Design review of a minibinder against Enhancer of rudimentary homolog

Target, Enhancer of rudimentary homolog: MAQRHTIILIQPTTNRATRTFMDYESVPAAMDGICGQFEKRLKEANPNLRNITYDVSDLYKYIEALTDLSALVFDPAILAYAPFDRSWIKQQAFQRLKRLAKN

Starting binder, 80 residues: MLKNIEVKKDPDGSVWLDTDFALGLIIPDKKDPNYFLAILLAKDKDKPNGYEPSRFAVYGKKEEIEKVLKKMIEIAEELQ

Structure prediction before any mutation:
Amino acid sequence: MAQRHTIILIQPTTNRATRTFMDYESVPAAMDGICGQFEKRLKEANPNLRNITYDVSDLYKYIEALTDLSALVFDPAILAYAPFDRSWIKQQAFQRLKRLAKN
Amino acid sequence: MLKNIEVKKDPDGSVWLDTDFALGLIIPDKKDPNYFLAILLAKDKDKPNGYEPSRFAVYGKKEEIEKVLKKMIEIAEELQ
């Protein structure tokens, strides 16, 4: 499978100073990154827990609560970064979590 | 008239340039810090996340990218 360089644009709160981006070698890696950010937030909110568990609805609530979330994915067919919204991101994150659960 | 230009620099050398009509990103190559990816996207409220596909994406050494961009600015100023 071709790896597609993926940039995640995120603004967690209404404070514009919180805007940042992260880049990843692939879409699955970017989804792991987003889930990791959510898990970090859960760990900070529950510092005494050794294991953090959540369901997909918790992840979706996190994603919807972000002031802004977008993905830019390199598409070699057009030699450009194609933009995707948070609805697409939720789909990809679900597929990533589903694949990891099967392994 | 470009009124709202926000620039944010991250500790890893990454740069956001955010305007009313465009987003610019500079991303250092993790394997070679002399190389950078520079991306420019137009904003379009009718697109899925408010952006068109990138129209400008270039990878190269910092000095080379700077030279090209500075020269384009000089030429644009002469055309005014």

The site lay mainly on the target's strands. Target residues Ile7, Leu9 and Phe21 formed a hydrophobic patch under binder Trp16, Leu23, Leu25 and Ile27, while target Arg16 and Arg19 paired with binder Glu6 and Asp18. The binder loop from Pro48 to Ser54 ran along target residues Tyr81 to Asp85. All structures and binding outcomes here are computational predictions, and none comes from an assay.

With N49S, the first variant was predicted to grip the target more tightly than the starting design. In the binder loop, Asn49 had hydrogen-bonded to target Ser70 and the backbone of Phe84. Serine reached Ser70 through a backbone hydrogen bond and stayed against target Pro83, Phe84 and Asp85, so the smaller residue may have fitted more easily. This variant became the baseline, the best design so far.

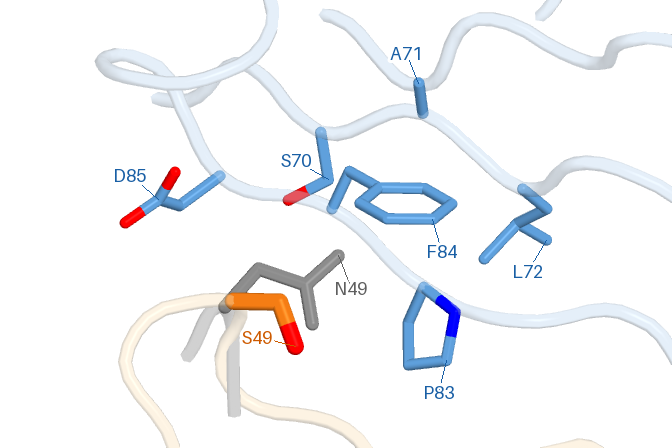
N49S, with the old side chain gray, the new one orange, and target residues including Ser70, Pro83, Phe84 and Asp85 blue. In every panel, a dashed line is a polar contact in that particular model; the description keeps to bonds found in a majority of the models.

Taken on its own, E52L appeared binding-neutral in the prediction and was not kept. Glutamate and leucine alike only grazed target Pro83 from this loop position.

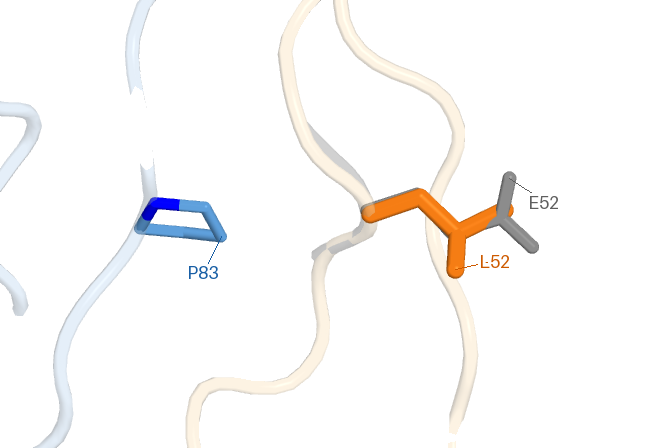
E52L beside target Pro83.

The variant with N4Y, K8R, E52L and A57P was predicted to outbind the baseline. Binder loop residue 4, previously without a steady partner, now lay against target Arg16 and hydrogen-bonded to it. Binder Arg8 kept the bond to the backbone of target Arg19, Pro57 stayed on target Tyr81, and binder Lys31 gained a salt bridge to target Glu25. The tyrosine was a plausible contributor, but was never tested alone. All four substitutions were carried forward.

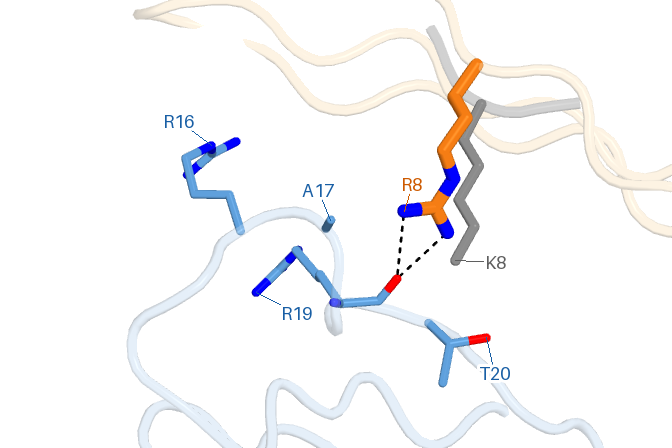
K8R near target Arg16, Ala17, Arg19 and Thr20.

D12N likely left complex formation unaffected, and the baseline stood. Neither aspartate nor asparagine in this binder loop made lasting contact with the target.

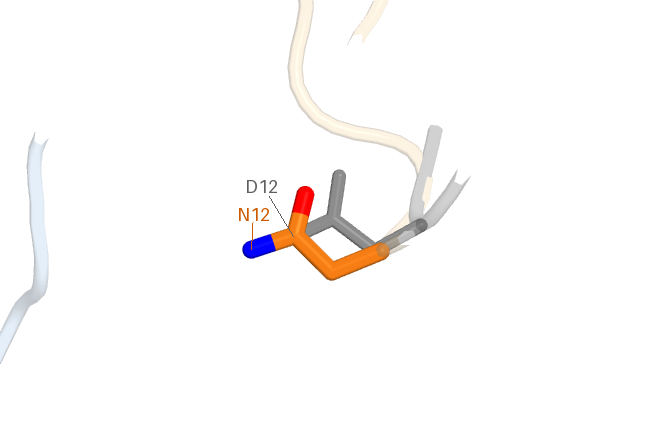
D12N, with no target residue close enough to be drawn.

Y51A gave a much worse predicted binder and was dropped. The loop tyrosine had rested on target Leu9 and Pro83, whereas alanine scarcely reached Pro83. Binder Pro48 and Ser49 also lost contacts, which suggests that the ring helped seat the whole loop.

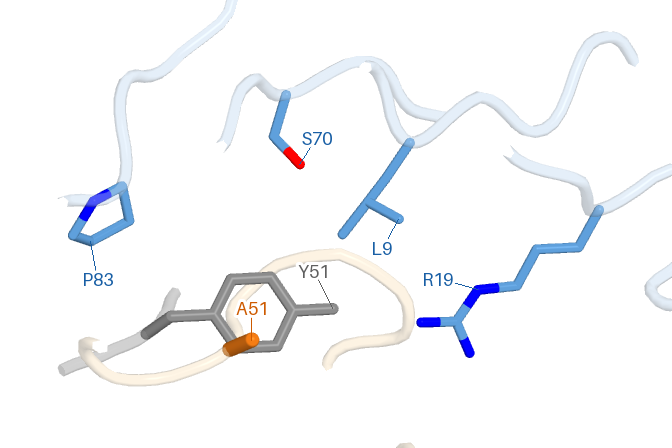
Y51A among target Leu9, Arg19, Ser70 and Pro83.

When P57V was put into the binder's fifth strand, predicted affinity fell, and proline stayed. Both residues lay against target Tyr81, so the local contacts did not explain the decline. Farther away, binder Tyr4 lost its hold on target Arg16.

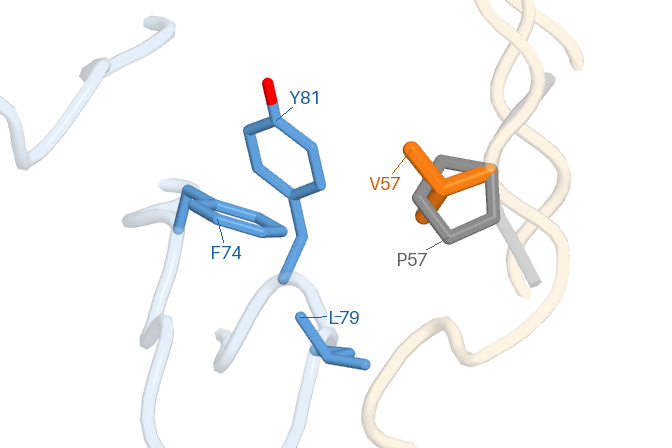
P57V near target Phe74, Leu79 and Tyr81.

Once L25H, I27R, K30R and R55N were made, the binder was expected to grip far more loosely, and it could not be placed reliably on the target. Binder Leu25 and Ile27, on the third strand, had covered target Phe21; binder Lys30 had paired with target Asp23, and Arg55 had skimmed target residues 78 to 80. Polar and charged groups on the hydrophobic patch were a likely cause, though no substitution was isolated. None was kept.

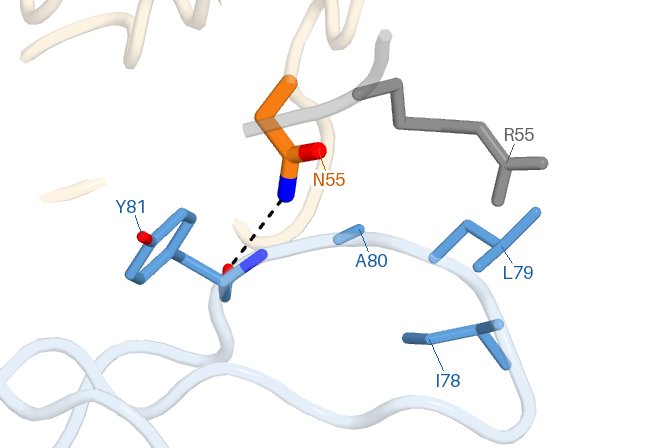
R55N near target Ile78, Leu79, Ala80 and Tyr81.

Taken together, W16S and S49M appeared to disfavor binding in the model and were discarded. On the binder's second strand, Trp16 had spanned target Arg19, Thr20 and Phe21, of which serine retained only Phe21. Binder residue 49 left target Pro83 and Phe84 for Asp68. Either the lost aromatic surface or the altered loop contact could have been responsible.

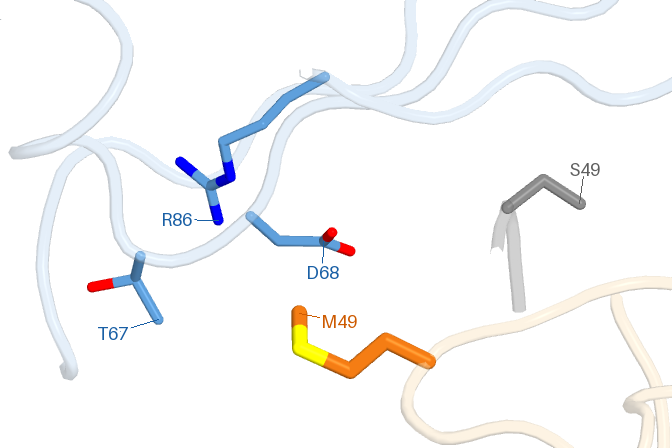
S49M near target Thr67, Asp68 and Arg86, with the old binder laid onto the new pose.

The variant with E6I, L25F, S49M and S54N was predicted to underperform the baseline by a wide margin. Binder residue 6 lost its salt bridge to target Arg16, and residue 25 moved from target Phe21 to Ile7 and Leu72. Binder residues 49 and 54 both disengaged, removing the backbone-to-backbone hydrogen bond between Ser54 and target Tyr81. Release of that loop may have mattered, but the effects could not be separated, and the set was dropped.

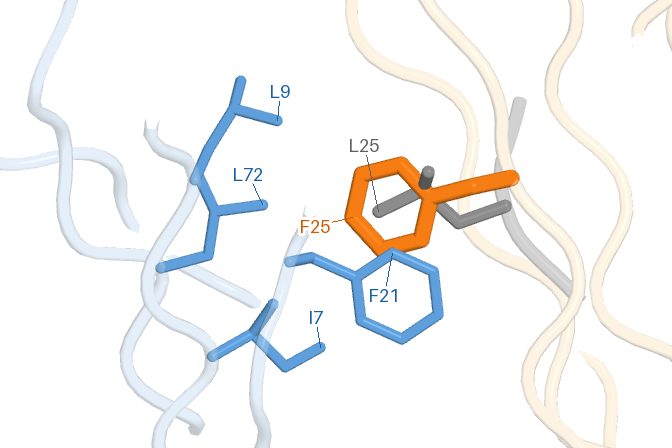
L25F among target Ile7, Leu9, Phe21 and Leu72.

E6Q was computed to leave complex formation essentially unchanged and was not adopted. Glutamine gave up the first-strand salt bridge to target Arg16, which was apparently dispensable, perhaps because exposed ion pairs gain little over interacting with water.

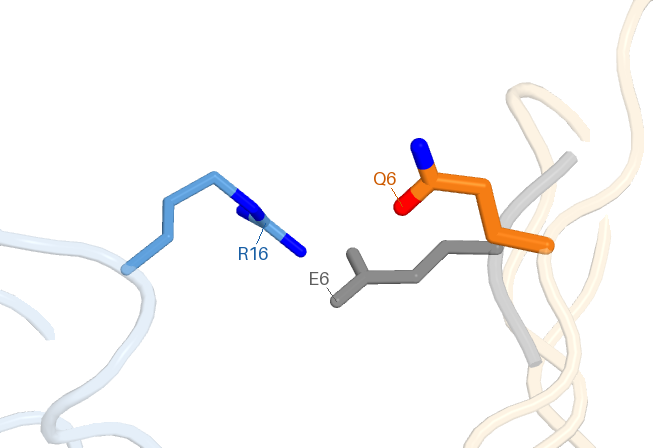
E6Q beside target Arg16.

R8Y with L37Q made a far worse predicted binder, and neither was retained. Binder Tyr8 lay across target Arg16, Ala17 and Arg19 but lacked arginine's hydrogen bond to the Arg19 backbone. On the fourth strand, binder Gln37 stayed against target Tyr81 and added a hydrogen bond to it. The new contacts may not have repaid the lost backbone bond or the cost of burying a polar amide.

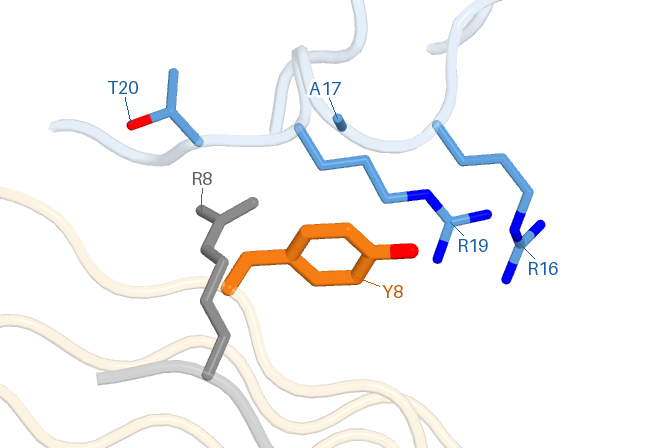
R8Y near target Arg16, Ala17, Arg19 and Thr20.

When E6W was introduced, predicted affinity held, and the baseline was unchanged. Tryptophan only brushed target Arg16, again suggesting that the glutamate's salt bridge contributed little.

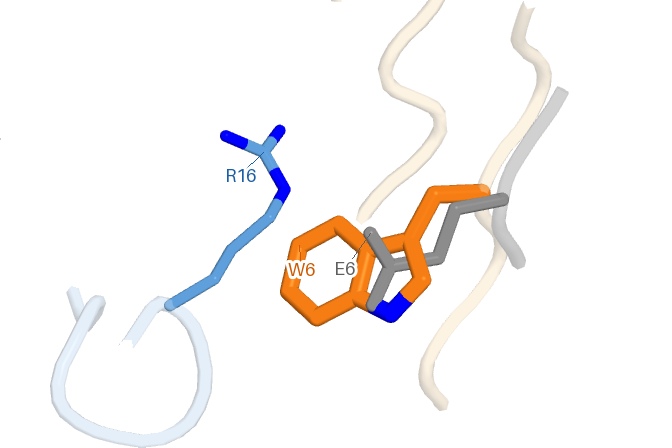
E6W beside target Arg16.

With D12N and S14A in place, the binder was predicted to hold the target more tightly. Binder residue 12, previously unengaged, now hydrogen-bonded to target Thr20 and the backbone of Phe21, while Ala14 on the second strand rested on Phe21 as serine had. Binder Asp10 also gained a hydrogen bond to target Thr20. Since D12N alone had been neutral, the gain seemed to require the alanine, whose nonpolar side chain may have helped the neighboring loop settle. Both were carried forward.

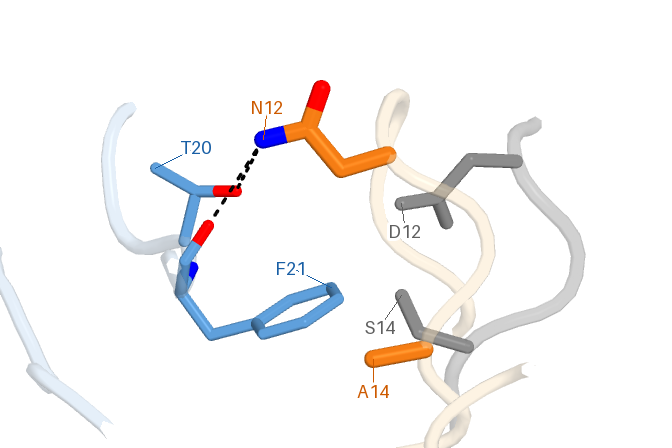
D12N and S14A near target Thr20 and Phe21, with the old binder laid onto the new pose.

By itself, D10L appeared to weaken modelled binding, so aspartate stayed. Leucine on the first strand touched target Phe21 but could not replace the hydrogen bond to Thr20, which suggests that this spot suited a polar partner.

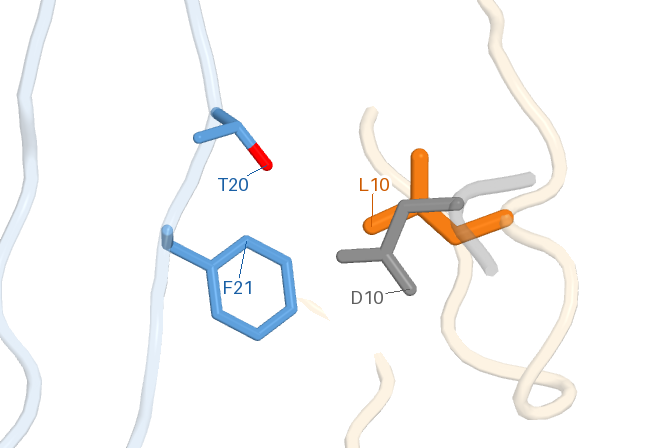
D10L near target Thr20 and Phe21, with the old binder laid onto the new pose.

The variant with P57V, this time made alongside Asn12 and Ala14, was predicted to outbind the baseline and replaced it. Valine sat on target Tyr81 as proline had, and binder Ser49 gained contact with target Asp85. Valine generally suits a strand better than proline, but that cannot explain its earlier loss. Its effect evidently depended on the rest of the binder.

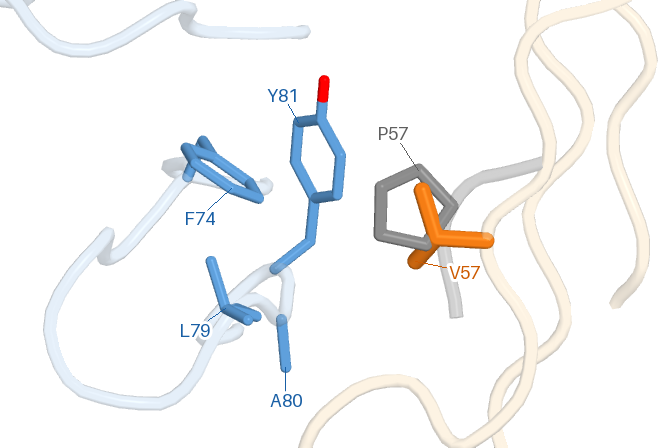
P57V near target Phe74, Leu79, Ala80 and Tyr81.

Y51A with G60I was predicted to disfavor complex formation and was set aside. Alanine still met target Pro83 but lost the hydrogen bond that Tyr51 now made to target Arg19, and binder Pro48, Ser49 and Pro53 all shed contacts. Fifth-strand residue 60 had no stable target partner in either form.

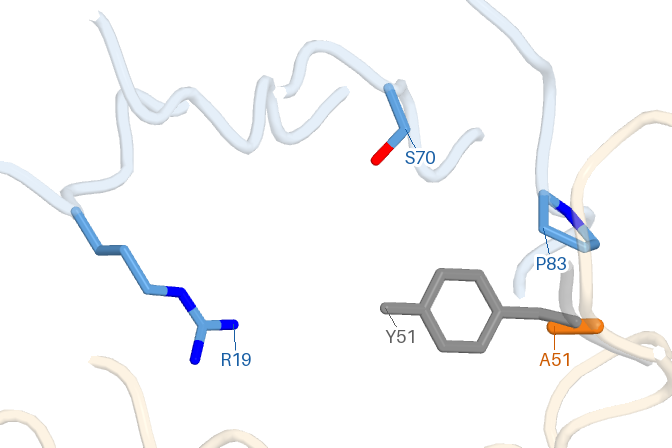
Y51A near target Arg19, Ser70 and Pro83.

Y51A with E63K gave a far worse binder in the prediction, with no dependable bound structure, and was rejected. Binder Glu63, in the helix, had not engaged the target. Loss of the tyrosine's contacts with target Arg19 and Pro83 was the likelier cause, although the charge reversal may have added to it.

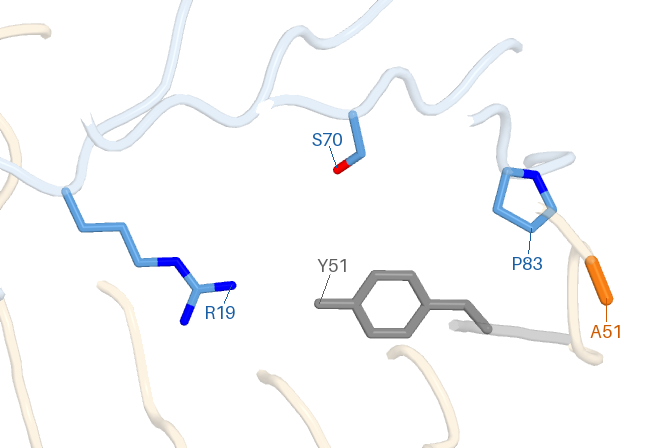
Y51A near target Arg19, Ser70 and Pro83, with the variant laid onto the earlier design's pose.

When A42G was put into the fourth strand, computed affinity stayed about level, and the baseline remained. Neither residue made steady contact with the target.

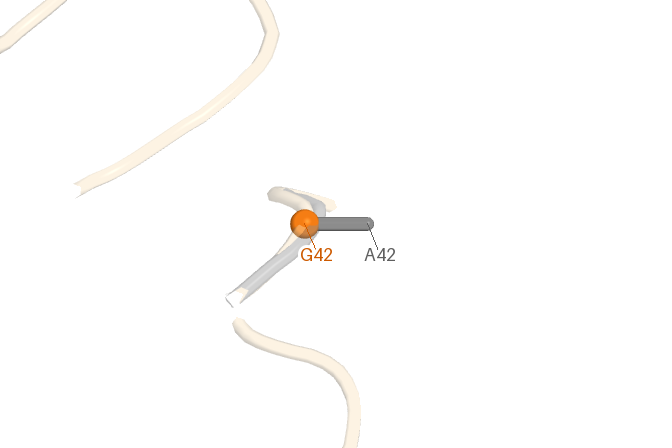
A42G, with no target residue near enough to be drawn.

Once F21V and Y51A were made, the binder was expected to grip much more loosely, and both were dropped. The binder's own Phe21, in a loop, had made no lasting target contact, whereas Tyr51 had engaged target Arg19 and Pro83. The new complex was too uncertain to read, but the result agreed with every other removal of that tyrosine.

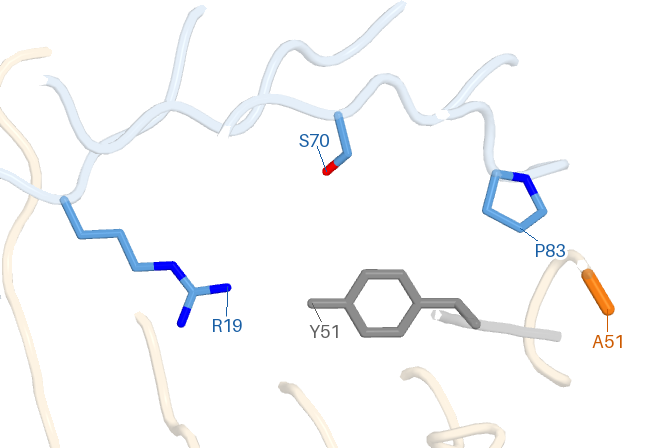
Y51A beside target Arg19, Ser70 and Pro83, with the variant superimposed on the earlier design's pose.

The best design carried N4Y, K8R, D12N, S14A, N49S, E52L and A57V relative to the start. It was predicted to bind far better than the starting binder, with a confidently modelled interface.

Final binder: MLKYIEVRKDPNGAVWLDTDFALGLIIPDKKDPNYFLAILLAKDKDKPSGYLPSRFVVYGKKEEIEKVLKKMIEIAEELQ

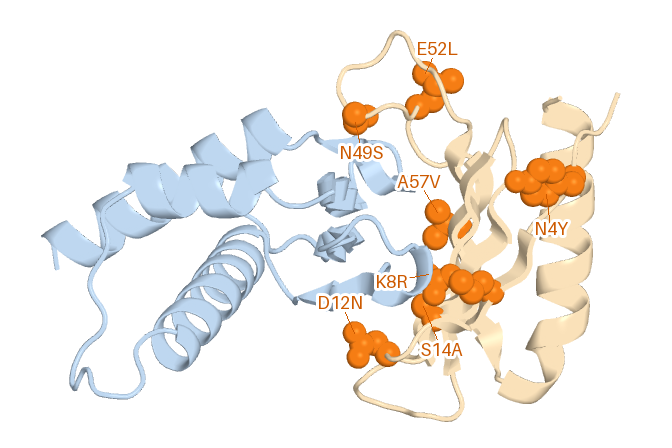
The final complex, with the target pale blue, the binder pale orange, and side chains that differ from the start as orange spheres.

The predictions favored a binder that covered the target's Ile7, Leu9 and Phe21 patch with nonpolar side chains, here Ala14, Trp16, Leu25 and Ile27. Binder Leu37, Ile39 and Val57 did the same for target Tyr81, although the choice of valine or proline at 57 depended on context. Along the edge, polar groups were favored: binder Arg8 at the backbone of target Arg19, Asp10 and Asn12 at target Thr20, Asp18 at target Arg16 and Arg19, and Lys30 at target Asp23. Many of these roles rested on modelled contacts without an isolating variant. In the binder loop along target Tyr81 to Asp85, the preference was for a small serine at 49, backbone pairing at Ser54 and, most clearly, tyrosine at 51.

Binder positions 6, 42 and 52 tolerated the substitutions tried. The predictions argued against trimming Tyr51 to alanine or replacing Asp10 with leucine. Less certainly, because the changes came in groups, they also argued against methionine at 49, tyrosine at 8, and polar residues at 16, 25, 27 or 37.